How does a nanobody hold a surface on which oily and charged side chains lie side by side? The site considered here, on a universal stress protein from Archaeoglobus fulgidus, spans helices and strands and mixes valines, isoleucines and a leucine with many acidic residues and a few lysines. A binder must cover the nonpolar patches without leaving nearby charges stripped of water and unpaired.

The target's sequence is: MVIMAAVDGSEKAERVVNFAIKEAKLRGEKLVLLHCLEPVQGPKIVEEDIKDYKIQSGKEMLSRLCSKAMEEGVECEYILVEKTGNPGKCIIEVADEIKPKIIVIGVRKRSPTGKLLFGSTAQHVILHSEQPVVCVK

The starting nanobody is: QVQLQESGGGLVQPGGSLRLSCIASGRTYLIQAMGWFRQVPGKERTFVSGISWLDGSTYYVNSVKGRFTISRDRAKNTVYLQMNSLKPEDTAVYYCAAALLFSNYSYWGQGTQVTVSS

Backbone model:
């Protein structure tokens, strides 16, 4: 079985991955990192160049994060998905295929009233996952 | 789900060439790698060649290096295996495979027979 962590390119990626590494290490499980690429907008020729850049940047980020897990003694692989549309659906579709024990995602608390609001990706994963979801702030 | 369909097998003389094709359908955007395995009756399937889907990096077992070339067409969700300088020991059923994890090829085609014989 594997633990899957969904990472975006944000500063939260480190916190998500750090939690997932600790959890995978405690359970003796393999870690899988997932990044779902967002659609690229623009003229078609520019779109291909931007897409290639995003793919390479995503691979570099995921490789670095997996190396961190391997330094901690956790076997790690990554999945990069080139999909137009909703990252939440992307996460669920990958989970349907690899069937992780746990899905780890990042969330951001939205204030000023202390009311918790999840972004659309987190909401989609929480509502549609058939696996336990761990939300990391 | 991902479905795979091979084509291009057949009978060929030693030194000849064949080109195998494999078209993927279904949730193809989840594929991280595609490749070719081969199986001789009574033995396990063995890796022949693979290609990382997004960056195009290629891998070959030593016995086919310089003779086989793997390539892909992302727009058509198709992987190809160009097999040149074929030898009798290349005779096998060739299977197309796809992986969502590089460590695990989990989707398989039905196989296509390649026979290298005089």
């Amino acid at each position: 079985m594997v633990i899957m962590a969904a990472v975006d390119g944000s500063e939260k990626a480190e916190r998500v991955v750090n939690f997932a590494i600790k959890e995978a290490k405690l359970r003796g499980e393999k870690l899988v990192l997932l990044h779902c690429l967002e659609p690229v907008q623009g003229p078609k020729i520019v779109e291909e160049d931007i897409k290639d850049y995003k793919i390479q940047s995503g691979k570099e980020m995921l490789s670095r994060l997996c190396s961190k897990a391997m330094e901690e003694g956790v076997e790690c692989e990554y999945i990069l998905v080139e999909k137009t549309g909703n990252p939440g659906k992307c996460i669920i579709e990958v989970a349907d295929e690899i069937k992780p024990k746990i899905i780890v995602i990042g969330v951001r608390k939205r204030s000023p009233t202390g009311k918790l609001l999840f972004g659309s990706t987190a909401q989609h994963v929480i509502l549609h996952s058939e696996q336990p979801v761990v939300c990391v702030k | 789900q991902v479905q795979l369909q091979e084509s291009g097998g057949g009978l060929v003389q030693p030194g000849g060439s064949l080109r195998l094709s494999c078209i993927a359908s279904g949730r193809t955007y989840l594929i991280q790698a595609m490749g070719w395995f081969r199986q001789v009756p009574g033995k396990e399937r063995t890796f022949v060649s693979g290609i990382s889907w997004l960056d195009g990096s290629t891998y070959y077992v030593n016995s086919v290096k310089g003779r086989f070339t793997i390539s892909r067409d992302r727009a058509k969700n198709t992987v190809y295996l160009q097999m040149n300088s074929l030898k009798p020991e290349d005779t096998a059923v060739y299977y197309c495979a796809a992986a969502l994890l590089f460590s695990n090829y989990s989707y398989w085609g039905q196989g296509t027979q390649v026979t290298v014989s005089s």

Numbering runs sequentially along each chain and follows no antibody scheme. All structures and binding outcomes here are computed predictions, not laboratory measurements. Each step makes a change in the binder and is compared with the running best, at first the starting design.

## Step 1: S103G

Problem: What happens when S103G removes a small polar side chain from CDR3?

Solution: Predicted binding is weaker. S103 hydrogen-bonds to the target's K30 and E77, and glycine has no hydroxyl to offer them. The variant cannot be placed on the target with confidence, so the lost bonds are only a likely cause.

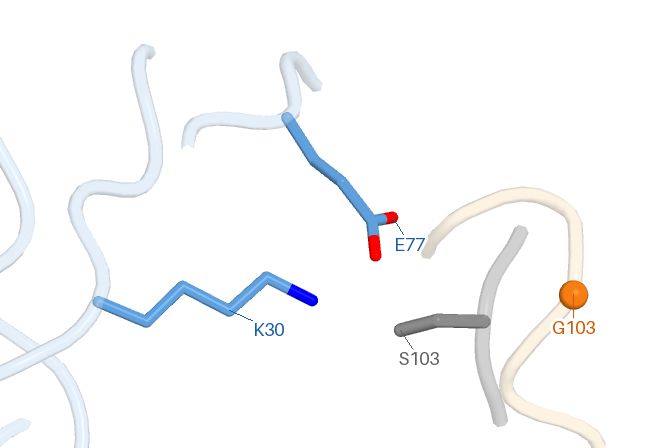
S103G laid onto the earlier pose near target K30 and E77, with the old side chain gray, the new one orange and target residues blue. Here and below, any dashes link polar atoms that lie close in one sampled model; the description keeps to bonds found in a majority of the models.

## Step 2: L30W

Problem: L30W puts a large aromatic side chain into CDR1. How does the design respond?

Solution: The predicted effect is negative. L30 rests against the target's V81, while the tryptophan variant yields no reliable pose. The double ring may be too bulky for this space.

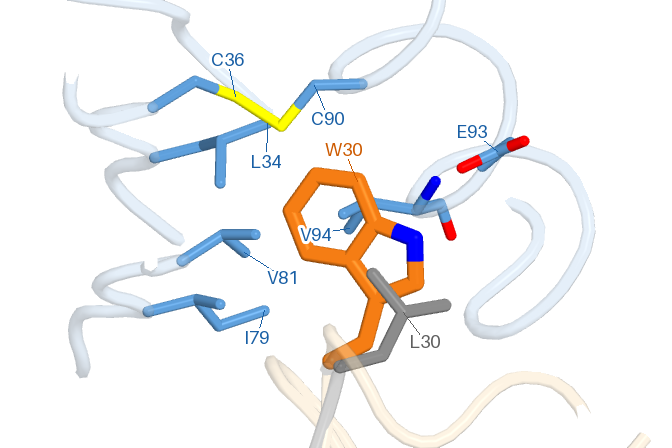
L30W overlaid on the earlier pose, with target I79, V81, E93 and V94 among the residues drawn.

## Step 3: Q32E

Problem: Q32E keeps a CDR1 side chain's shape but gives it a negative charge. What follows?

Solution: The change weakens predicted binding. The binder's Q32 lies against target I79 and hydrogen-bonds to the backbone of L80. The variant's pose is uncertain, but glutamate cannot donate a hydrogen bond as an amide can, and its charge probably sits badly beside an isoleucine.

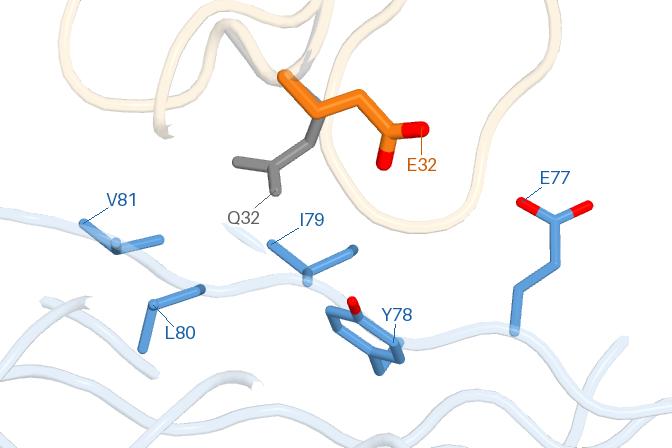
Q32E overlaid on the earlier pose beside the target stretch from E77 to V81.

## Step 4: F102P

Problem: What does F102P do by exchanging an aromatic residue in CDR3 for proline?

Solution: Predicted binding is much stronger, and this becomes the running best. F102 makes a backbone hydrogen bond to target E77, whereas proline simply nestles against that residue. Elsewhere, the binder's L30 gains target V94 and its L100 loses target I98. These trades hardly explain so large a gain. Proline restricts the backbone, so it may hold the loop in a shape suited to the site.

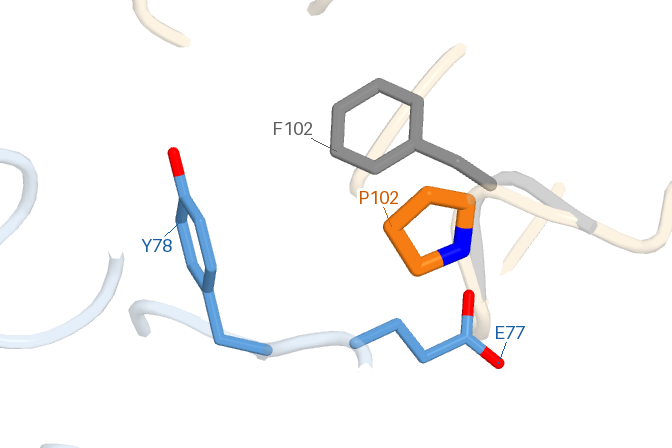
F102P beside target E77 and Y78.

## Step 5: L54D

Problem: L54D replaces a nonpolar CDR2 residue with an acid. How does it fare?

Solution: Its predicted effect is negative. L54 touches target I55, L80 and E82, and aspartate gives up all three for a salt bridge with target K59. The binder's D55 loses its own bridge to that lysine, and its Y29 no longer rests on target E93. The design seems to sacrifice packing merely to move an existing charge pair.

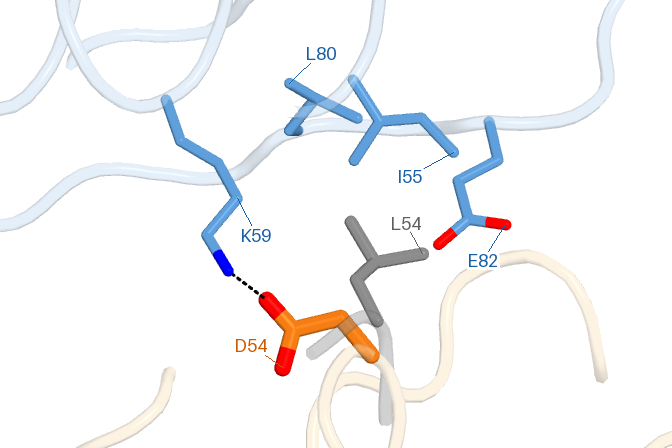
L54D with target I55, K59, L80 and E82.

## Step 6: P102G

Problem: What comes of P102G, which swaps the most constrained residue for the most flexible in CDR3?

Solution: Predicted binding is much weaker. P102 sits against target E77, but with glycine no trustworthy pose emerges. This fits the idea that loop stiffness matters, without proving it.

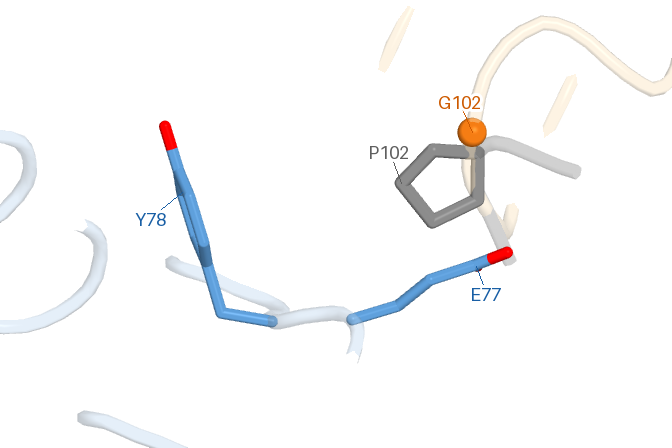
P102G near target E77 and Y78.

## Step 7: L54R

Problem: L54R brings a long, positive side chain into CDR2. What is the result?

Solution: Predicted binding comes out weaker. Arginine keeps leucine's contacts with target I55 and E82 and forms salt bridges with D52 and E82. However, it leaves L80 and presses against the target's K59, a like charge. The binder's D55 again loses its bridge to K59, and its P102 comes away from target E77. The new charge pairs apparently do not repay this disruption.

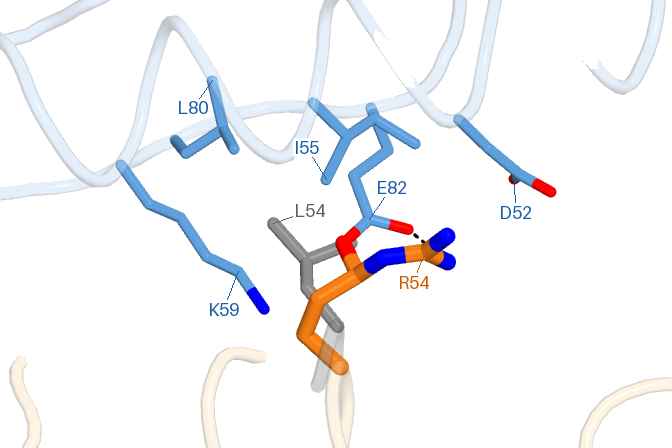
L54R among target D52, I55, K59, L80 and E82.

## Step 8: Y29H

Problem: How does Y29H, a smaller polar ring in CDR1, affect the design?

Solution: The predicted effect is positive, and H29 joins P102 in the running best. Tyrosine leans on target K83 and E93 and hydrogen-bonds to E93. Histidine keeps only the hydrogen bond. The binder's R27 gains packing on target D96, while its D55 and P102 lose packing on K59 and E77. The contacts give no clear reason for the gain, though they suggest tyrosine's bulk is dispensable.

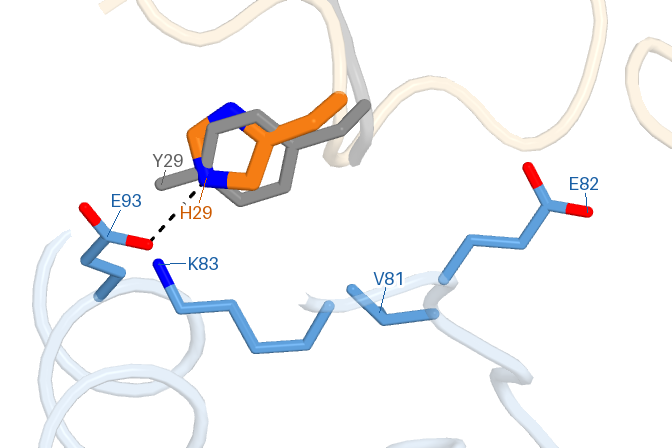
Y29H with target V81, E82, K83 and E93.

## Step 9: L54I

Problem: L54I moves the branch point of a CDR2 side chain. What does that do?

Solution: Predicted binding is essentially unchanged, and the running best keeps leucine. Isoleucine retains target L80 but loses I55 and E82. The binder's R74 also loses a salt bridge to target E82, and its R27 loses packing on D96. Unlike both charged replacements, isoleucine preserves the L80 contact and the bridge from binder D55 to target K59, which may matter more than the exact shape at 54.

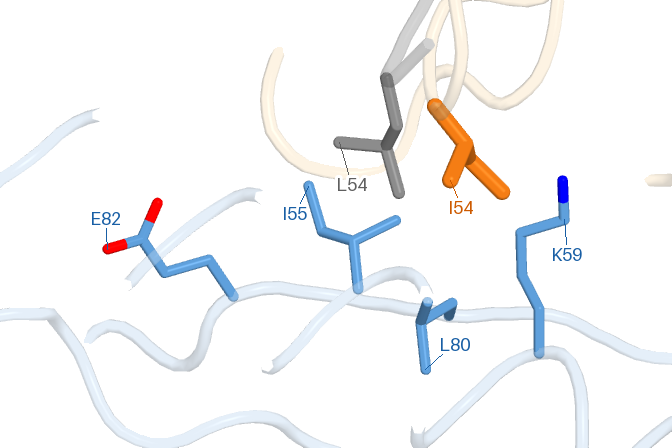
L54I beside target I55, K59, L80 and E82.

## Step 10: L101V

Problem: What happens when L101V shortens a nonpolar CDR3 side chain?

Solution: The shorter residue gives weaker predicted binding. In the running best, L101 touches target V32, E77, I79 and I98, but valine reaches only E77 and I98. The binder's R27 also loses packing on target D96. Leucine's length is probably needed to cover the nonpolar strand residues V32 and I79.

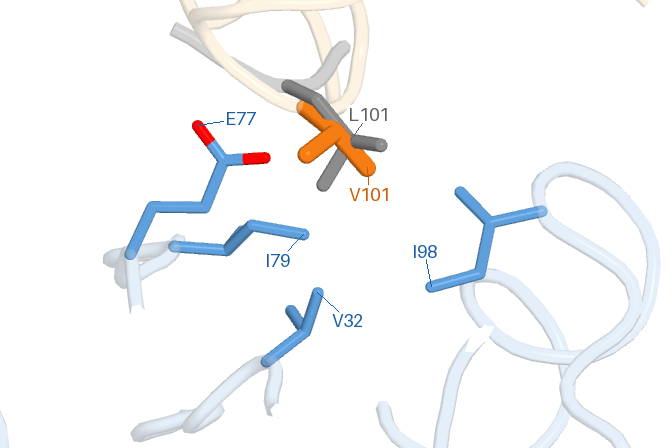
L101V with target V32, E77, I79 and I98.

## Step 11: L100I

Problem: L100I exchanges leucine for its isomer in CDR3. How does it compare?

Solution: Predicted binding is stronger, so I100 is carried forward with H29 and P102. Leucine here touches only target E97, while isoleucine also reaches I98, although the binder's R27 loses packing on target D96. Branching nearer the backbone seems to fit this helix better, adding nonpolar contact without extra bulk.

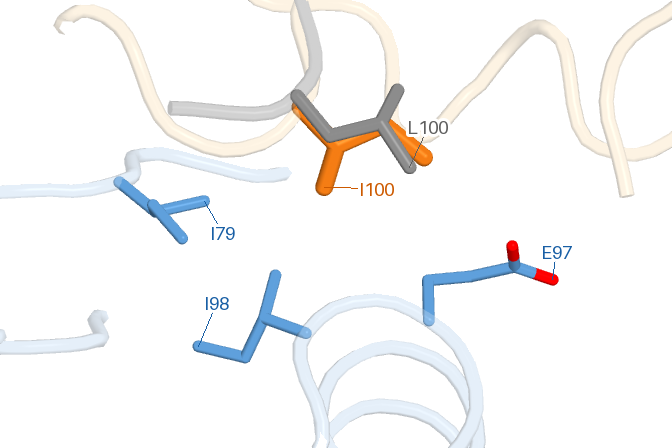
L100I near target I79, E97 and I98.

## Step 12: A99G

Problem: What is the effect of A99G, which removes one methyl group from CDR3?

Solution: The predicted effect is negative. Neither residue makes steady contact with the target, so the cause is probably indirect. The binder's L54 loses target I55, and its R74 moves near the like-charged target K51. Alanine may help brace the loops in a way glycine cannot.

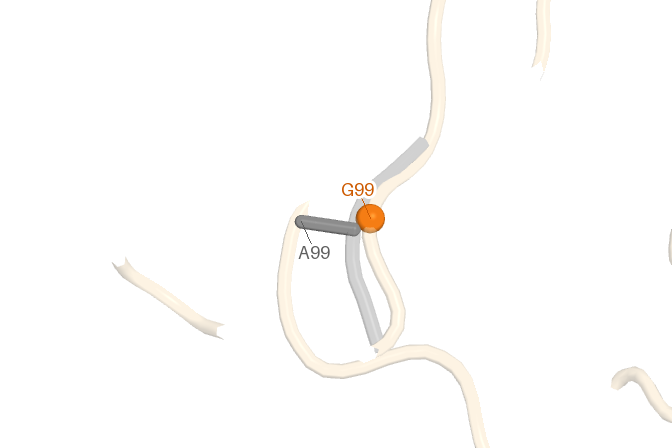
A99G, with no target residue close enough to be drawn.

## Step 13: L30F

Problem: L30F places a single aromatic ring in CDR1. What follows?

Solution: Predicted binding becomes much weaker. Phenylalanine touches the same target residues that leucine does by now, namely V81, E93 and V94. The losses lie nearby: the binder's R27 stops packing on target E93, and its I100 leaves E97 and I98. The ring may prop its neighbours off the helix, a size problem that would also fit tryptophan in step 2.

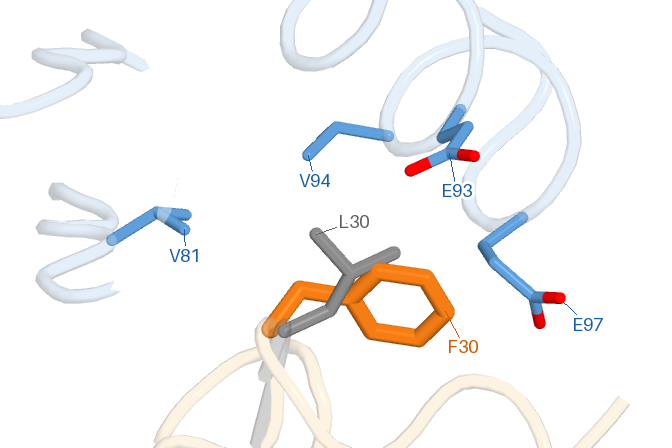
L30F with target V81, E93, V94 and E97.

## Step 14: S103G

Problem: How does S103G fare in CDR3 now that the design carries H29, I100 and P102?

Solution: Once more, predicted binding is weaker. Serine hydrogen-bonds to target K30 and E77 and adds a backbone bond to E77. Glycine holds no lasting contact, and the binder's L101 also loses E77. This supports the reading that serine fastens the loop to the target's strands.

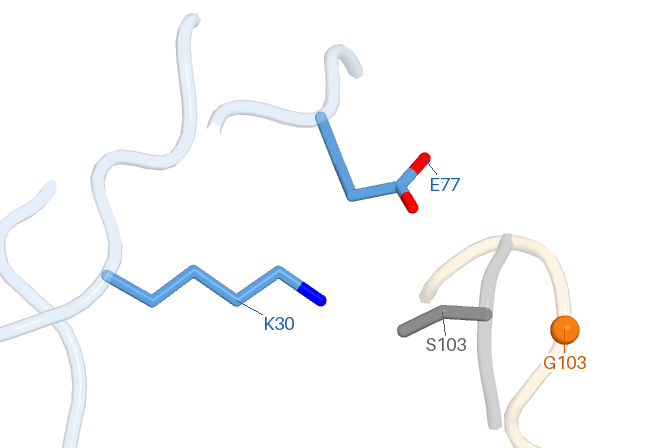
S103G beside target K30 and E77.

## Step 15: L101K

Problem: What does L101K do by placing a positive charge in CDR3?

Solution: It has a large negative predicted effect. Leucine covers target V32, E77 and I79. Lysine touches E77 and I98, but forms no salt bridge with the glutamate, and the binder's S103 loses its bond to target K30. Like valine, lysine abandons V32 and I79, and an unpaired charge beside nonpolar residues may add to the cost.

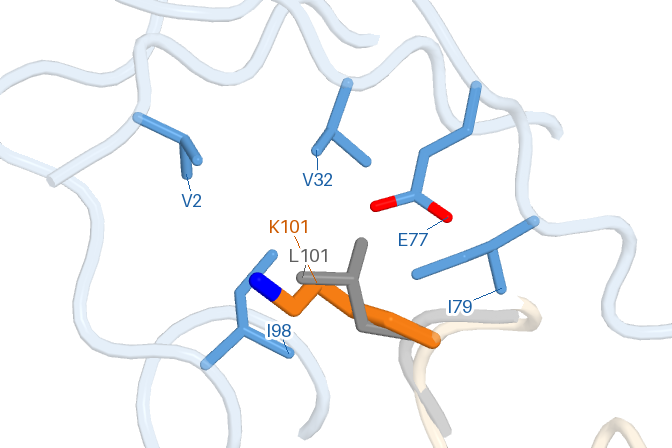
L101K among target V32, E77, I79 and I98.

## Step 16: R27Y

Problem: R27Y trades a positive CDR1 residue for a neutral aromatic one. What is the outcome?

Solution: Predicted binding weakens. Arginine lies along target E93 and E97 and forms salt bridges with D96 and E97. Tyrosine keeps only the packing on E97, and the binder's I100 loses target I98. This acidic helix face appears to favor a positive partner.

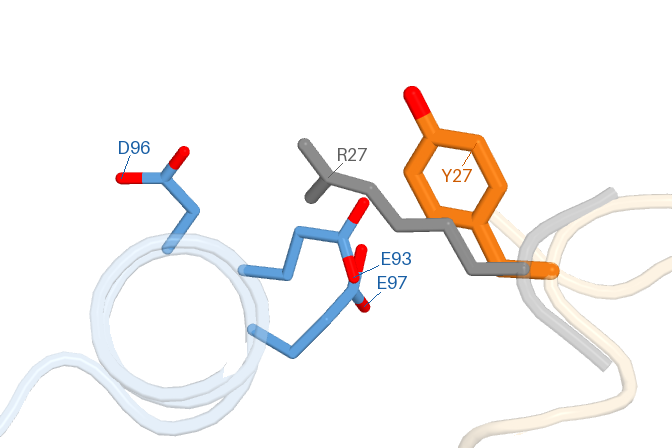
R27Y facing target E93, D96 and E97.

## Step 17: P102G

Problem: What does P102G do to CDR3 with H29 and I100 in place?

Solution: The predicted effect is again strongly negative. Proline now only grazes target E77, Y78 and I79. Glycine gains a backbone hydrogen bond to E77, but the binder's S103 loses its own backbone bond there and its bond to target K30. Both phenylalanine and glycine can bond to E77, yet both trail proline, whose value therefore seems to lie in shaping the loop.

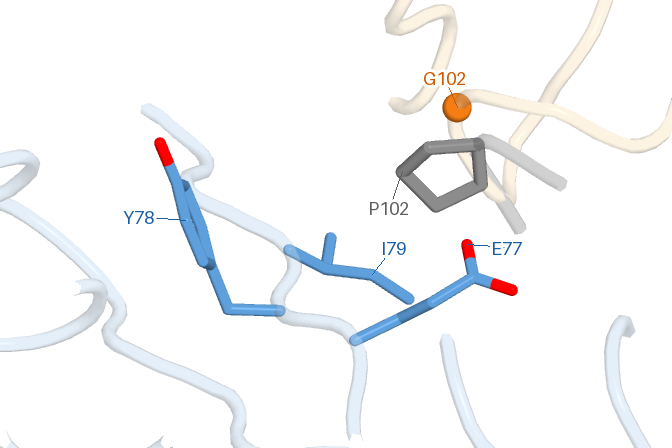
P102G near target E77, Y78 and I79.

## Step 18: I100W

Problem: How does the design respond when I100W puts a broad ring into CDR3?

Solution: Predicted binding is far weaker. Isoleucine rests on target E97 and I98. Tryptophan stays against E97 and hydrogen-bonds to it, but loses I98. The binder's R27 also stops packing on E97, and its R74 approaches the like-charged target K51. The ring probably fits too poorly for the added bond to compensate.

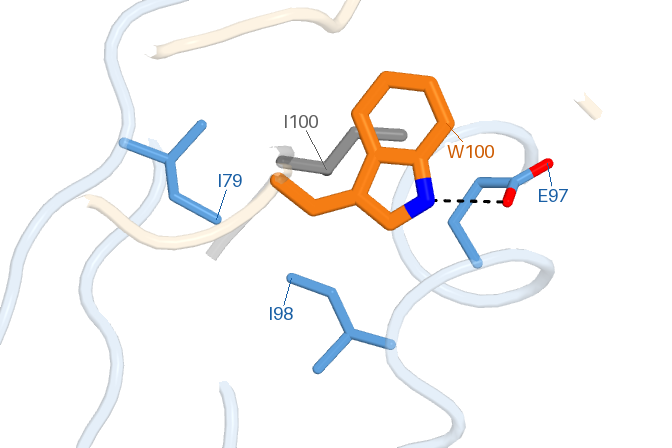
I100W beside target I79, E97 and I98.

## What this target wants

The overall best is the design from step 11, carrying Y29H, L100I and F102P. Its predicted binding is much stronger than that of the start, and its interface is modelled with confidence.

Its sequence is: QVQLQESGGGLVQPGGSLRLSCIASGRTHLIQAMGWFRQVPGKERTFVSGISWLDGSTYYVNSVKGRFTISRDRAKNTVYLQMNSLKPEDTAVYYCAAAILPSNYSYWGQGTQVTVSS

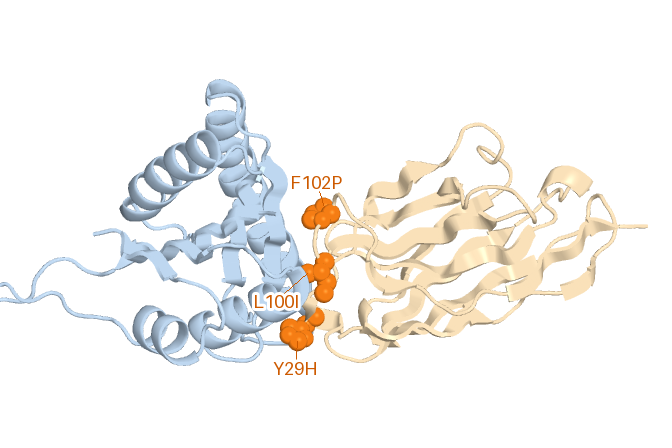
The whole final complex, with the target pale blue, the binder pale orange and the side chains that differ from the start as orange spheres.

The predictions favor medium-sized aliphatic side chains over the nonpolar patches. The binder's L30 covers target V81 and V94, its I100 meets I98, and its L101 reaches V32 and I79. At binder position 54, leucine and isoleucine serve about equally against target L80.

Around these, the predictions favor matched polar partners. On the acidic helix, the binder's R27 pairs with D96 and E97, and its H29 bonds to E93. On the strands, its neutral Q32 bonds to the backbone of L80, and its S103 to K30 and E77. Binder Q1 and Y107 also bond to target E97, and binder D55 and R74 pair with target K59 and E48, though no step changes these four. Proline at binder position 102 gives the largest predicted gain, probably through loop shape.

The predictions argue against aromatic rings at binder position 30, tryptophan at 100, charges at 32, 54 and 101, a shorter side chain at 101, loss of the positive charge at 27, and glycine at 99, 102 or 103. A new hydrogen bond or salt bridge is not expected to help here if it displaces the contacts around it.